The target is a Sulfocyanin-like C-terminal domain-containing protein from a Gemmatimonadota bacterium.

Target sequence: MRRGGLNGALNFNGFRDGGLTLTVPVGWTVVMHFRNHDGMLPHSAEIIADTHPLPTGPVAPAFPRAFTLRLDQGLISEQTDDLRFIADKGGSYLIFCGVPGHGAAGMWVRFEVSGSVQKPSLAATPAGKP

Starting nanobody, numbered sequentially along the chain: EVQLQASGGGFVQPGGSLRLSCAASGYTYRPLLMGWFRQAPGKEREFVSAIFTFGPGDTYYADSVKGRFTISRDNSKNTVYLQMNSLRAEDTATYYCAPSYLYSEDNYKGGYDYWGQGTQVTVSS

Here is the predicted structure of the unmutated complex.
């Protein structure tokens, strides 16, 4: 799962601050396998609405069951959990760490649910760009 | 931009082995995949192998090298390797590594936009 130094530990698969966009078609069942690879910090994951300002802790997920166990306390090193939900509402969302302070510090990436695509895709934005 | 250096090429007899390295220096951009491509004289550049830079590190291989070549990565060094075993004359080519910032299940061979300098592999009896 995610690991690194201080701000390097606050990432999903090495991506943060919206540097990765996962796009899925509307109506798909989504299963995300989460594992915390950070040896120091707990982490969690939930799908939330793309809202501003970013929350400072966990909020209600955008889809039923679209969150990991221990959302606010986090899973510790090498613990795993799955998010399983139906992406039945098109729109822009975030994959967001619910451990207090982590998401607001940049531990989030983009999740798009699109009615105009037929297959999922990933796109990365170069790190360090505005 | 990423600075990519492929190395480890050389002359080898058929059946031999070589290990190529692709080191990223000045890395300010995280790609989704790193790929190996090769180009023999008079031929178009062809896909050899690719690996995700994150997660479990899923890998892809061209049919012509499957079972003989192994791609791997060292997360601590930002380096990707290509272990080439059971080399054949048709593996003779300049080998290039390149990053990609796009992925879909149908398109893991595209999106490579910077190639760096290649390393020559010559397989000759």
């Amino acid at each position: 799962m995610r690991r690194g130094g201080l701000n390097g530990a606050l990432n999903f698969n090495g991506f943060r601050d919206g540097g990765l966009t996962l796009t899925v078609p509307v109506g798909w069942t989504v299963v995300m396998h989460f594992r915390n690879h950070d040896g120091m910090l707990p982490h969690s994951a939930e799908i939330i609405a793309d809202t501003h300002p970013l929350p400072t802790g966990p909020v209600a997920p955008a889809f039923p069951r679209a969150f990991t166990l221990r959302l606010d306390q986090g899973l510790i090193s090498e613990q795993t959990d799955d998010l399983r939900f139906i992406a039945d509402k098109g729109g822009s969302y975030l994959i967001f760490c619910g451990v207090p302070g982590h998401g607001a510090a940049g531990m989030w990436v983009r999740f798009e649910v699109s009615g105009s695509v037929q297959k999922p895709s990933l796109a990365a934005t170069p790190a360090g760009k505005p | 931009e990423v600075q990519l250096q492929a190395s480890g090429g050389g002359f080898v007899q058929p059946g031999g082995s070589l290990r190529l390295s692709c080191a990223a220096s000045g890395y300010t951009y995280r790609p989704l995949l790193m790929g190996w491509f090769r180009q023999a004289p008079g031929k178009e550049r062809e896909f050899v192998s690719a690996i995700f830079t994150f997660g479990p590190g899923d890998t892809y291989y061209a049919d012509s090298v499957k079972g003989r070549f192994t791609i791997s990565r060292d997360n601590s060094k930002n380096t990707v390797y290509l272990q080439m075993n059971s080399l054949r004359a048709e593996d003779t080519a300049t080998y290039y590594c390149a990053p990609s910032y796009l992925y879909s299940e149908d398109n893991y061979k595209g999106g490579y936009d910077y190639w760096g300098q290649g390393t020559q592999v010559t397989v000759s009896s």

All structures and binding effects here are computed rather than measured, and they may be mistaken.

## Variant 1: Y29→W, R30→Y, F54→Y

In the starting binder, our reference, Y29 rests on the target's P126, R30 on its G14 and F15, and F54 on its N13 and F15. Scoring places the triple substitution below the reference in predicted binding. No reliable pose emerges, so the cause is unclear, and the starting design stays.

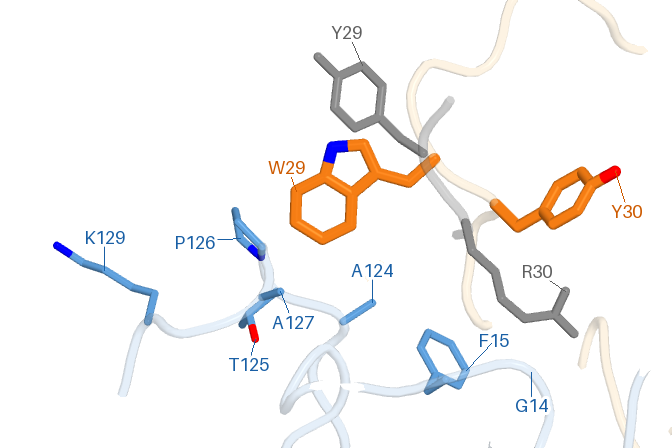
Y29→W and R30→Y near target G14, F15 and P126, with old side chains gray, new ones orange and target residues blue. In every panel, a dashed line is a polar contact in that particular model; only those that persist from model to model count as bonds in the text.

## Variant 2: Y29→N, R30→H, L32→I

Alongside Y29 and R30, this variant changes CDR1's L32, which lies against target F15, L122, A123 and A124. Due to these substitutions, the modelled interaction is reinforced.

N29 only grazes target T125 and A127. H30 keeps the G14 and F15 contacts and adds a hydrogen bond to the backbone of N13, while I32 trades F15 for L20. The extra bond and rearranged hydrophobic packing may both help, though their effects cannot be separated. This becomes the reference.

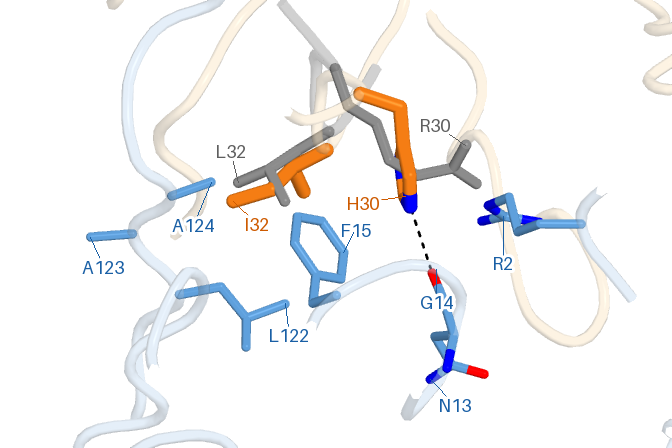
L32→I and R30→H beside target N13, G14, F15 and L122 to A124.

## Variant 3: I32→F, Y101→N, E105→L

Binder I32 sits against target L20 and L122 to A124. In CDR3, Y101 covers target A124 and P126 and forms a backbone-to-backbone hydrogen bond with A124, while E105 brushes K119. With the three substitutions in place, predicted binding falls sharply.

The model finds no convincing pose. Phenylalanine may crowd position 32, or asparagine may cover too little at 101. The reference stays.

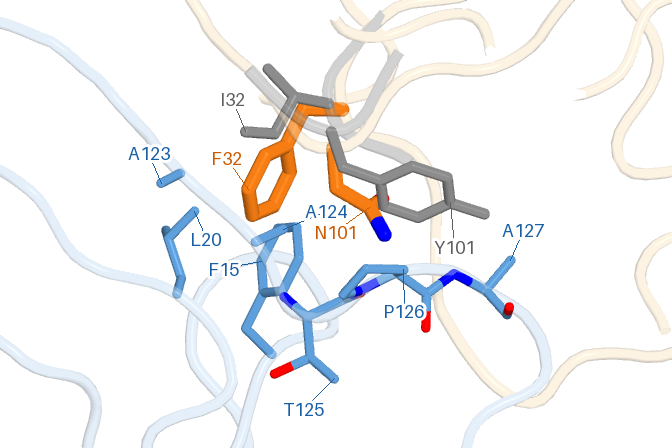
I32→F and Y101→N, laid onto the earlier pose, near target F15, L20 and A123 to A127.

## Variant 4: Y101→K, L102→G, S104→R

These CDR3 residues follow the target's C-terminal stretch, with Y101 at A124 and P126, L102 at A123, and S104 at S121. Scored against the reference, the variant is predicted to bind far worse and is dropped.

It has no trustworthy pose. Losing a ring, loosening the backbone with glycine and adding positive charges near target K119 are all plausible causes.

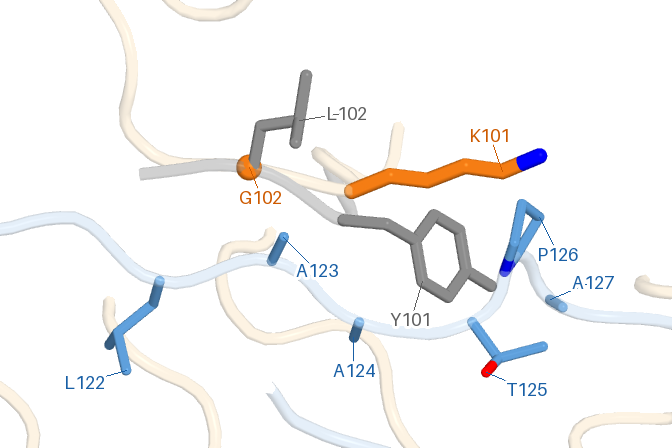
Y101→K and L102→G, laid onto the earlier pose, along target L122 to A127.

## Variant 5: T28→I

In CDR1, T28 makes only glancing contact with target A127. Scoring puts T28→I about level with the reference in predicted binding.

I28 settles against A127, binder N29 reaches P126, and binder Y114 both touches A127 and hydrogen-bonds to its backbone. These additions near the target's chain end bring no clear benefit, so T28 stays.

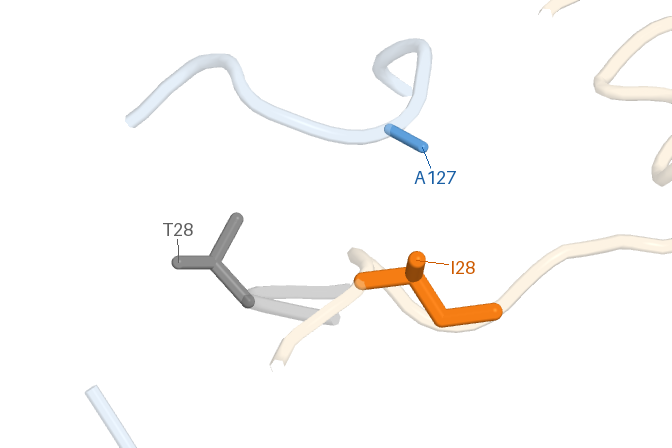
T28→I beside target A127, with the old binder laid onto the new pose.

## Variant 6: H30→R

Binder H30 hydrogen-bonds to the target's N13 backbone and lies against G14 and F15. Restoring arginine leaves the predicted interaction essentially undisturbed.

R30 loses G14 but keeps F15 and the N13 bond. Both side chains carry nitrogen donors, which may explain why either serves. The reference keeps H30.

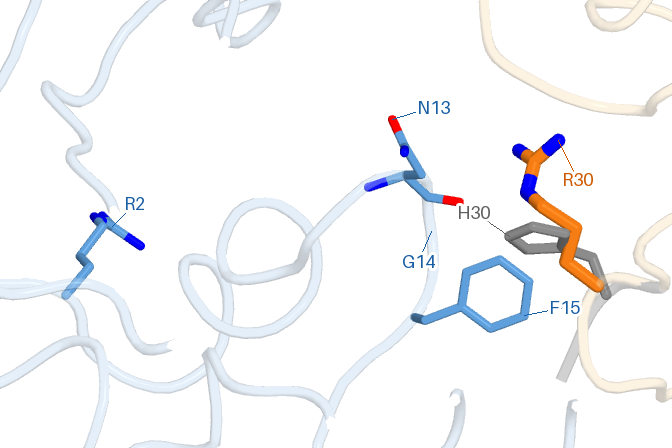
H30→R next to target N13, G14 and F15.

## Variant 7: D106→S

In CDR3, D106 touches target K119 and forms a salt bridge with it. With serine in its place, predicted binding falls.

S106 has no lasting contact with the target. The lost charge pair is the likely cost in this design, and D106 stays.

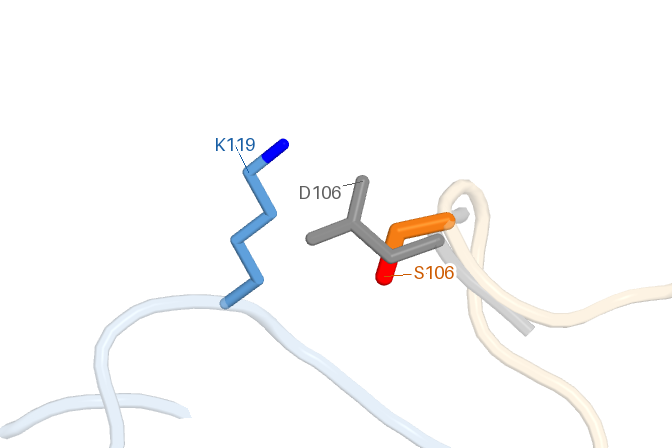
D106→S near target K119.

## Variant 8: H30→F, F54→G, Y101→P

Binder H30 and CDR2's F54 share the target patch from N13 to F15, while Y101 holds A124 and P126. Against the reference, this variant's computed binding is far worse, and it is set aside.

No dependable pose is found. Phenylalanine has no side-chain donor, glycine has no side chain to pack, and proline lacks the backbone NH, so any of them could be responsible.

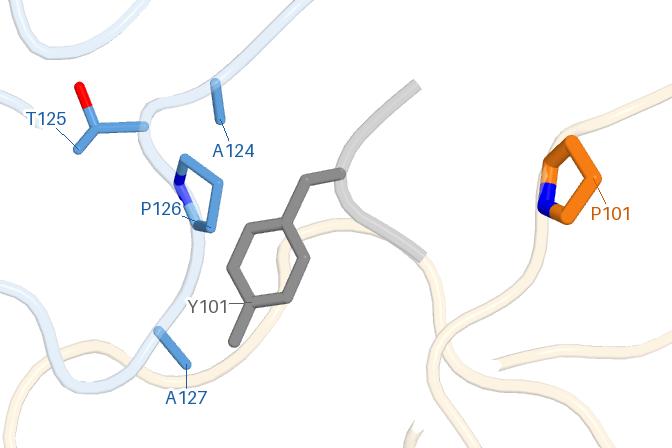
Y101→P, laid onto the earlier pose, beside target A124 to A127.

## Variant 9: P31→V

CDR1's P31 just skims target F15. Scoring places P31→V below the reference in predicted binding.

Valine skims F15 too, but the pose shifts, and binder H30 loses both its N13 hydrogen bond and its G14 contact. Proline probably shapes the loop so that its neighbor can reach the target. P31 is kept.

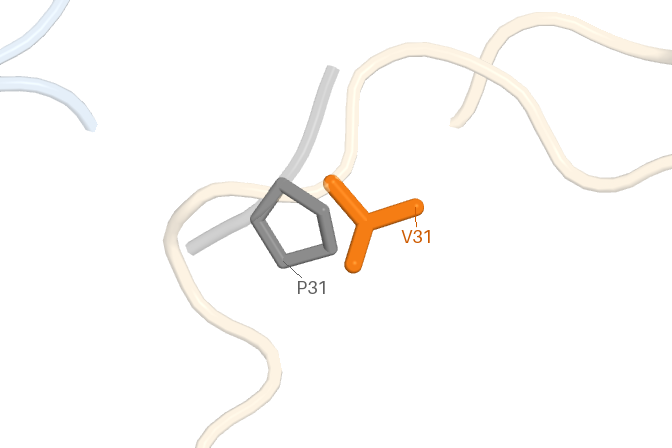
P31→V, with no target residue close enough to be drawn.

## Variant 10: Y27→W

CDR1's Y27 is in faint contact with target A127. Swapping in tryptophan leaves the modelled interaction much as it was.

W27 makes no persistent target contact, so the larger ring appears to find nothing useful. Y27 stays.

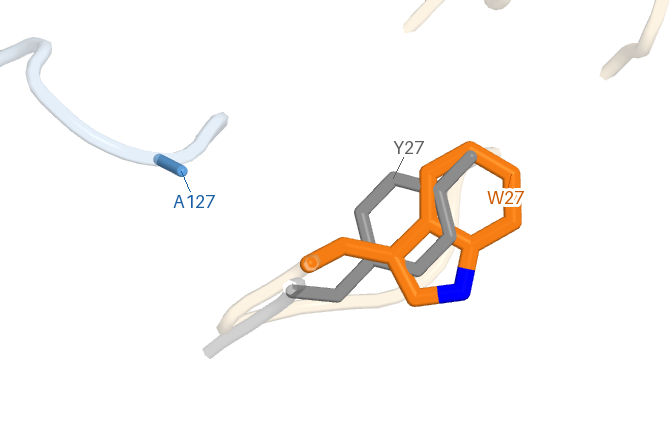
Y27→W near target A127.

## Variant 11: Y101→W, S104→T, E105→L

Binder Y101 holds target A124 and P126, S104 rests on S121, and E105 brushes K119. With these substitutions in place, predicted binding rises.

W101 preserves the tyrosine's contacts, and T104 now touches K119. L105 lies against target W28 and P120 and makes a backbone-to-backbone hydrogen bond with P120. Elsewhere in the binder, N29 gains contact with F15, Y103 stops packing against L122, and D106 loses K119, salt bridge included.

The added backbone pairing and hydrophobic contact may outweigh that loss, though no substitution can be credited alone. All three enter the new reference.

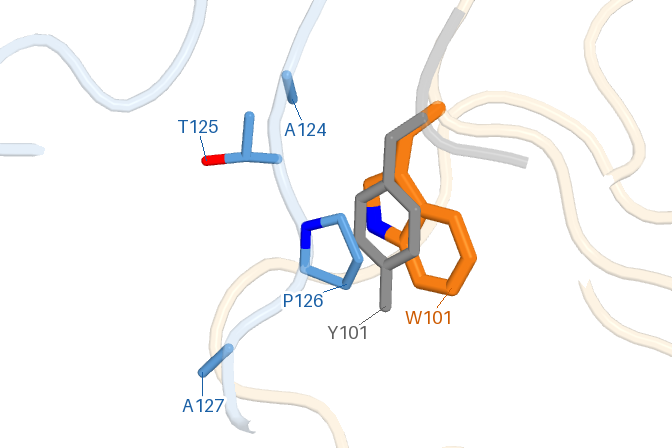
Y101→W against target A124 to A127.

## Variant 12: Y27→V, L102→F, Y103→F

Binder Y27 grazes target P126 and A127, L102 rests on A123, and Y103 pairs its backbone with that of L122. Scored against the reference, the variant is predicted to bind far worse.

Without a credible pose, contacts cannot explain the result, although a ring at 102 might crowd the paired backbones. None of these is kept.

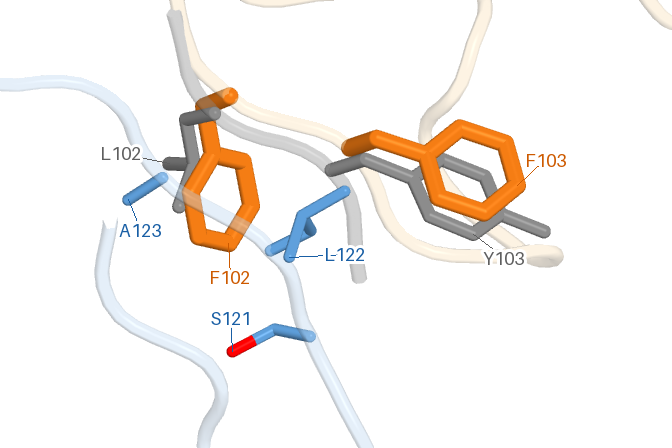
L102→F and Y103→F along target S121, L122 and A123.

## Variant 13: H30→Y

Binder H30 still bonds to the target's N13 backbone and touches G14 and F15. Scoring puts H30→Y far below the reference in predicted binding.

Y30 loses that bond and only grazes target R3, G4 and F15. Binder N29 loses F15, and binder R73 comes close to the like-charged target R3. Since long, flexible arginine is tolerated here, the likely problem is the rigid ring's shape and the placement of its donor. H30 stays.

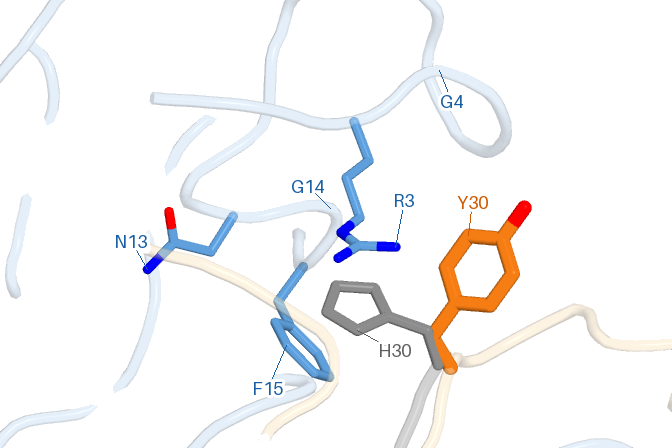
H30→Y near target R3, G4 and N13 to F15.

## Variant 14: L102→V

In CDR3, L102 lies against target A123. Due to the change to valine, the predicted interaction is reinforced.

V102 only brushes L122 and A123, and the gains appear in CDR1. Binder T28 forms a backbone-to-backbone hydrogen bond with target P126 and also bonds to the A127 backbone, while N29 bonds to the G19 backbone. Smaller and well suited to extended strands, valine may let the binder seat more snugly. This becomes the reference.

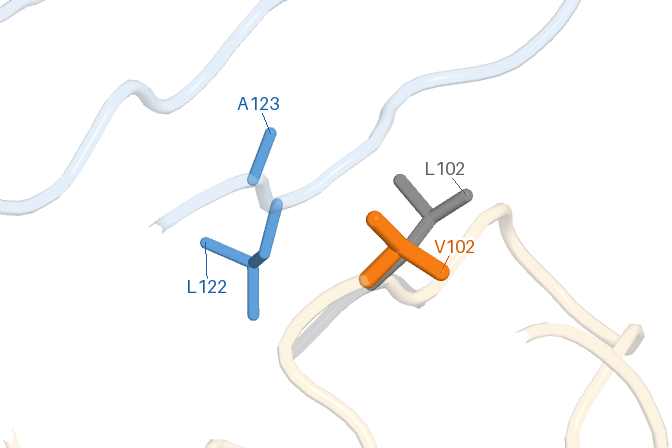
L102→V beside target L122 and A123.

## Variant 15: N29→Y, H30→R, W101→F

Binder N29 touches target F15 and G128 and hydrogen-bonds to the backbones of G19, T125 and P126. H30 holds N13 to F15, while W101 covers A124 to P126 and bonds to the A124 and T125 backbones. With these substitutions in place, predicted binding falls steeply.

Y29 touches F15, R16, G19 and T125, but exchanges asparagine's hydrogen bonds for one to the R16 backbone. R30 loses G14, and F101, lacking the indole NH, loses T125. Binder I32 and V102 gain packing on A124 and A123, yet V2, Y27 and T28 lose their holds on P126.

H30→R was neutral in an earlier background, so suspicion falls on the disrupted network around positions 29 and 101. The reference stays.

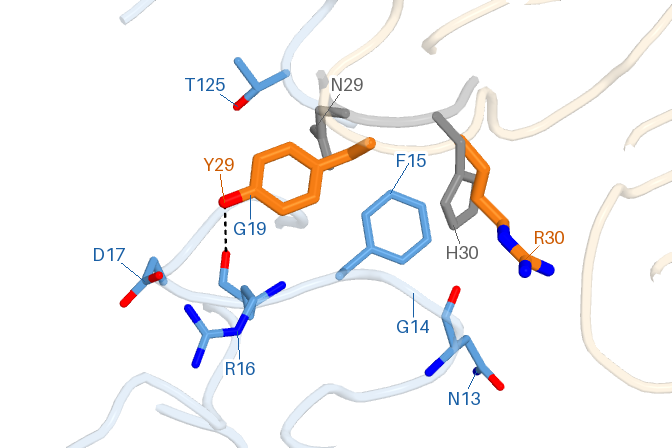
N29→Y and H30→R near target N13 to D17, G19 and T125.

## What the predictions favor

The best design is variant 14, carrying Y29→N, R30→H, L32→I, Y101→W, L102→V, S104→T and E105→L. It is predicted to bind far better than the start, with a confidently modelled interface.

Final sequence: EVQLQASGGGFVQPGGSLRLSCAASGYTNHPILMGWFRQAPGKEREFVSAIFTFGPGDTYYADSVKGRFTISRDNSKNTVYLQMNSLRAEDTATYYCAPSWVYTLDNYKGGYDYWGQGTQVTVSS

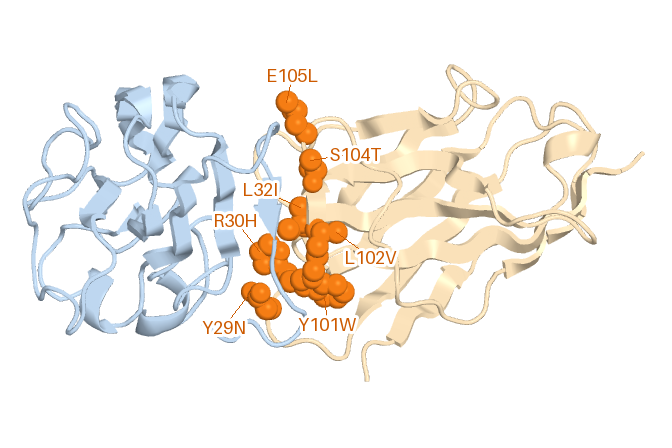
The final complex, with the target pale blue, the binder pale orange and side chains that differ from the start as orange spheres.

The predictions favor a CDR3 that pairs with the target's backbone, through binder positions 101, 103 and 105 at A124, L122 and P120. The best combination has a large aromatic with a donor at 101, a small branched residue at 102, threonine at 104 and leucine at 105. D106's salt bridge helps in an earlier design but is absent from the best.

Elsewhere, the model favors a compact polar residue at binder position 29 for backbone hydrogen bonds, histidine or arginine at 30 to reach target N13, and proline at 31. I32 supplies aliphatic packing against target L20, L122 and A123, and F54 covers N13 and F15. Binder V2, Y27, W101 and Y114 surround target P126, with T28 bonding to its backbone.

The clearest things to avoid are tyrosine at 30 and valine in place of P31. Non-aromatic residues at 101 also look risky, though they appear only alongside other substitutions, and extra bulk at 27 or 28 brings no predicted gain.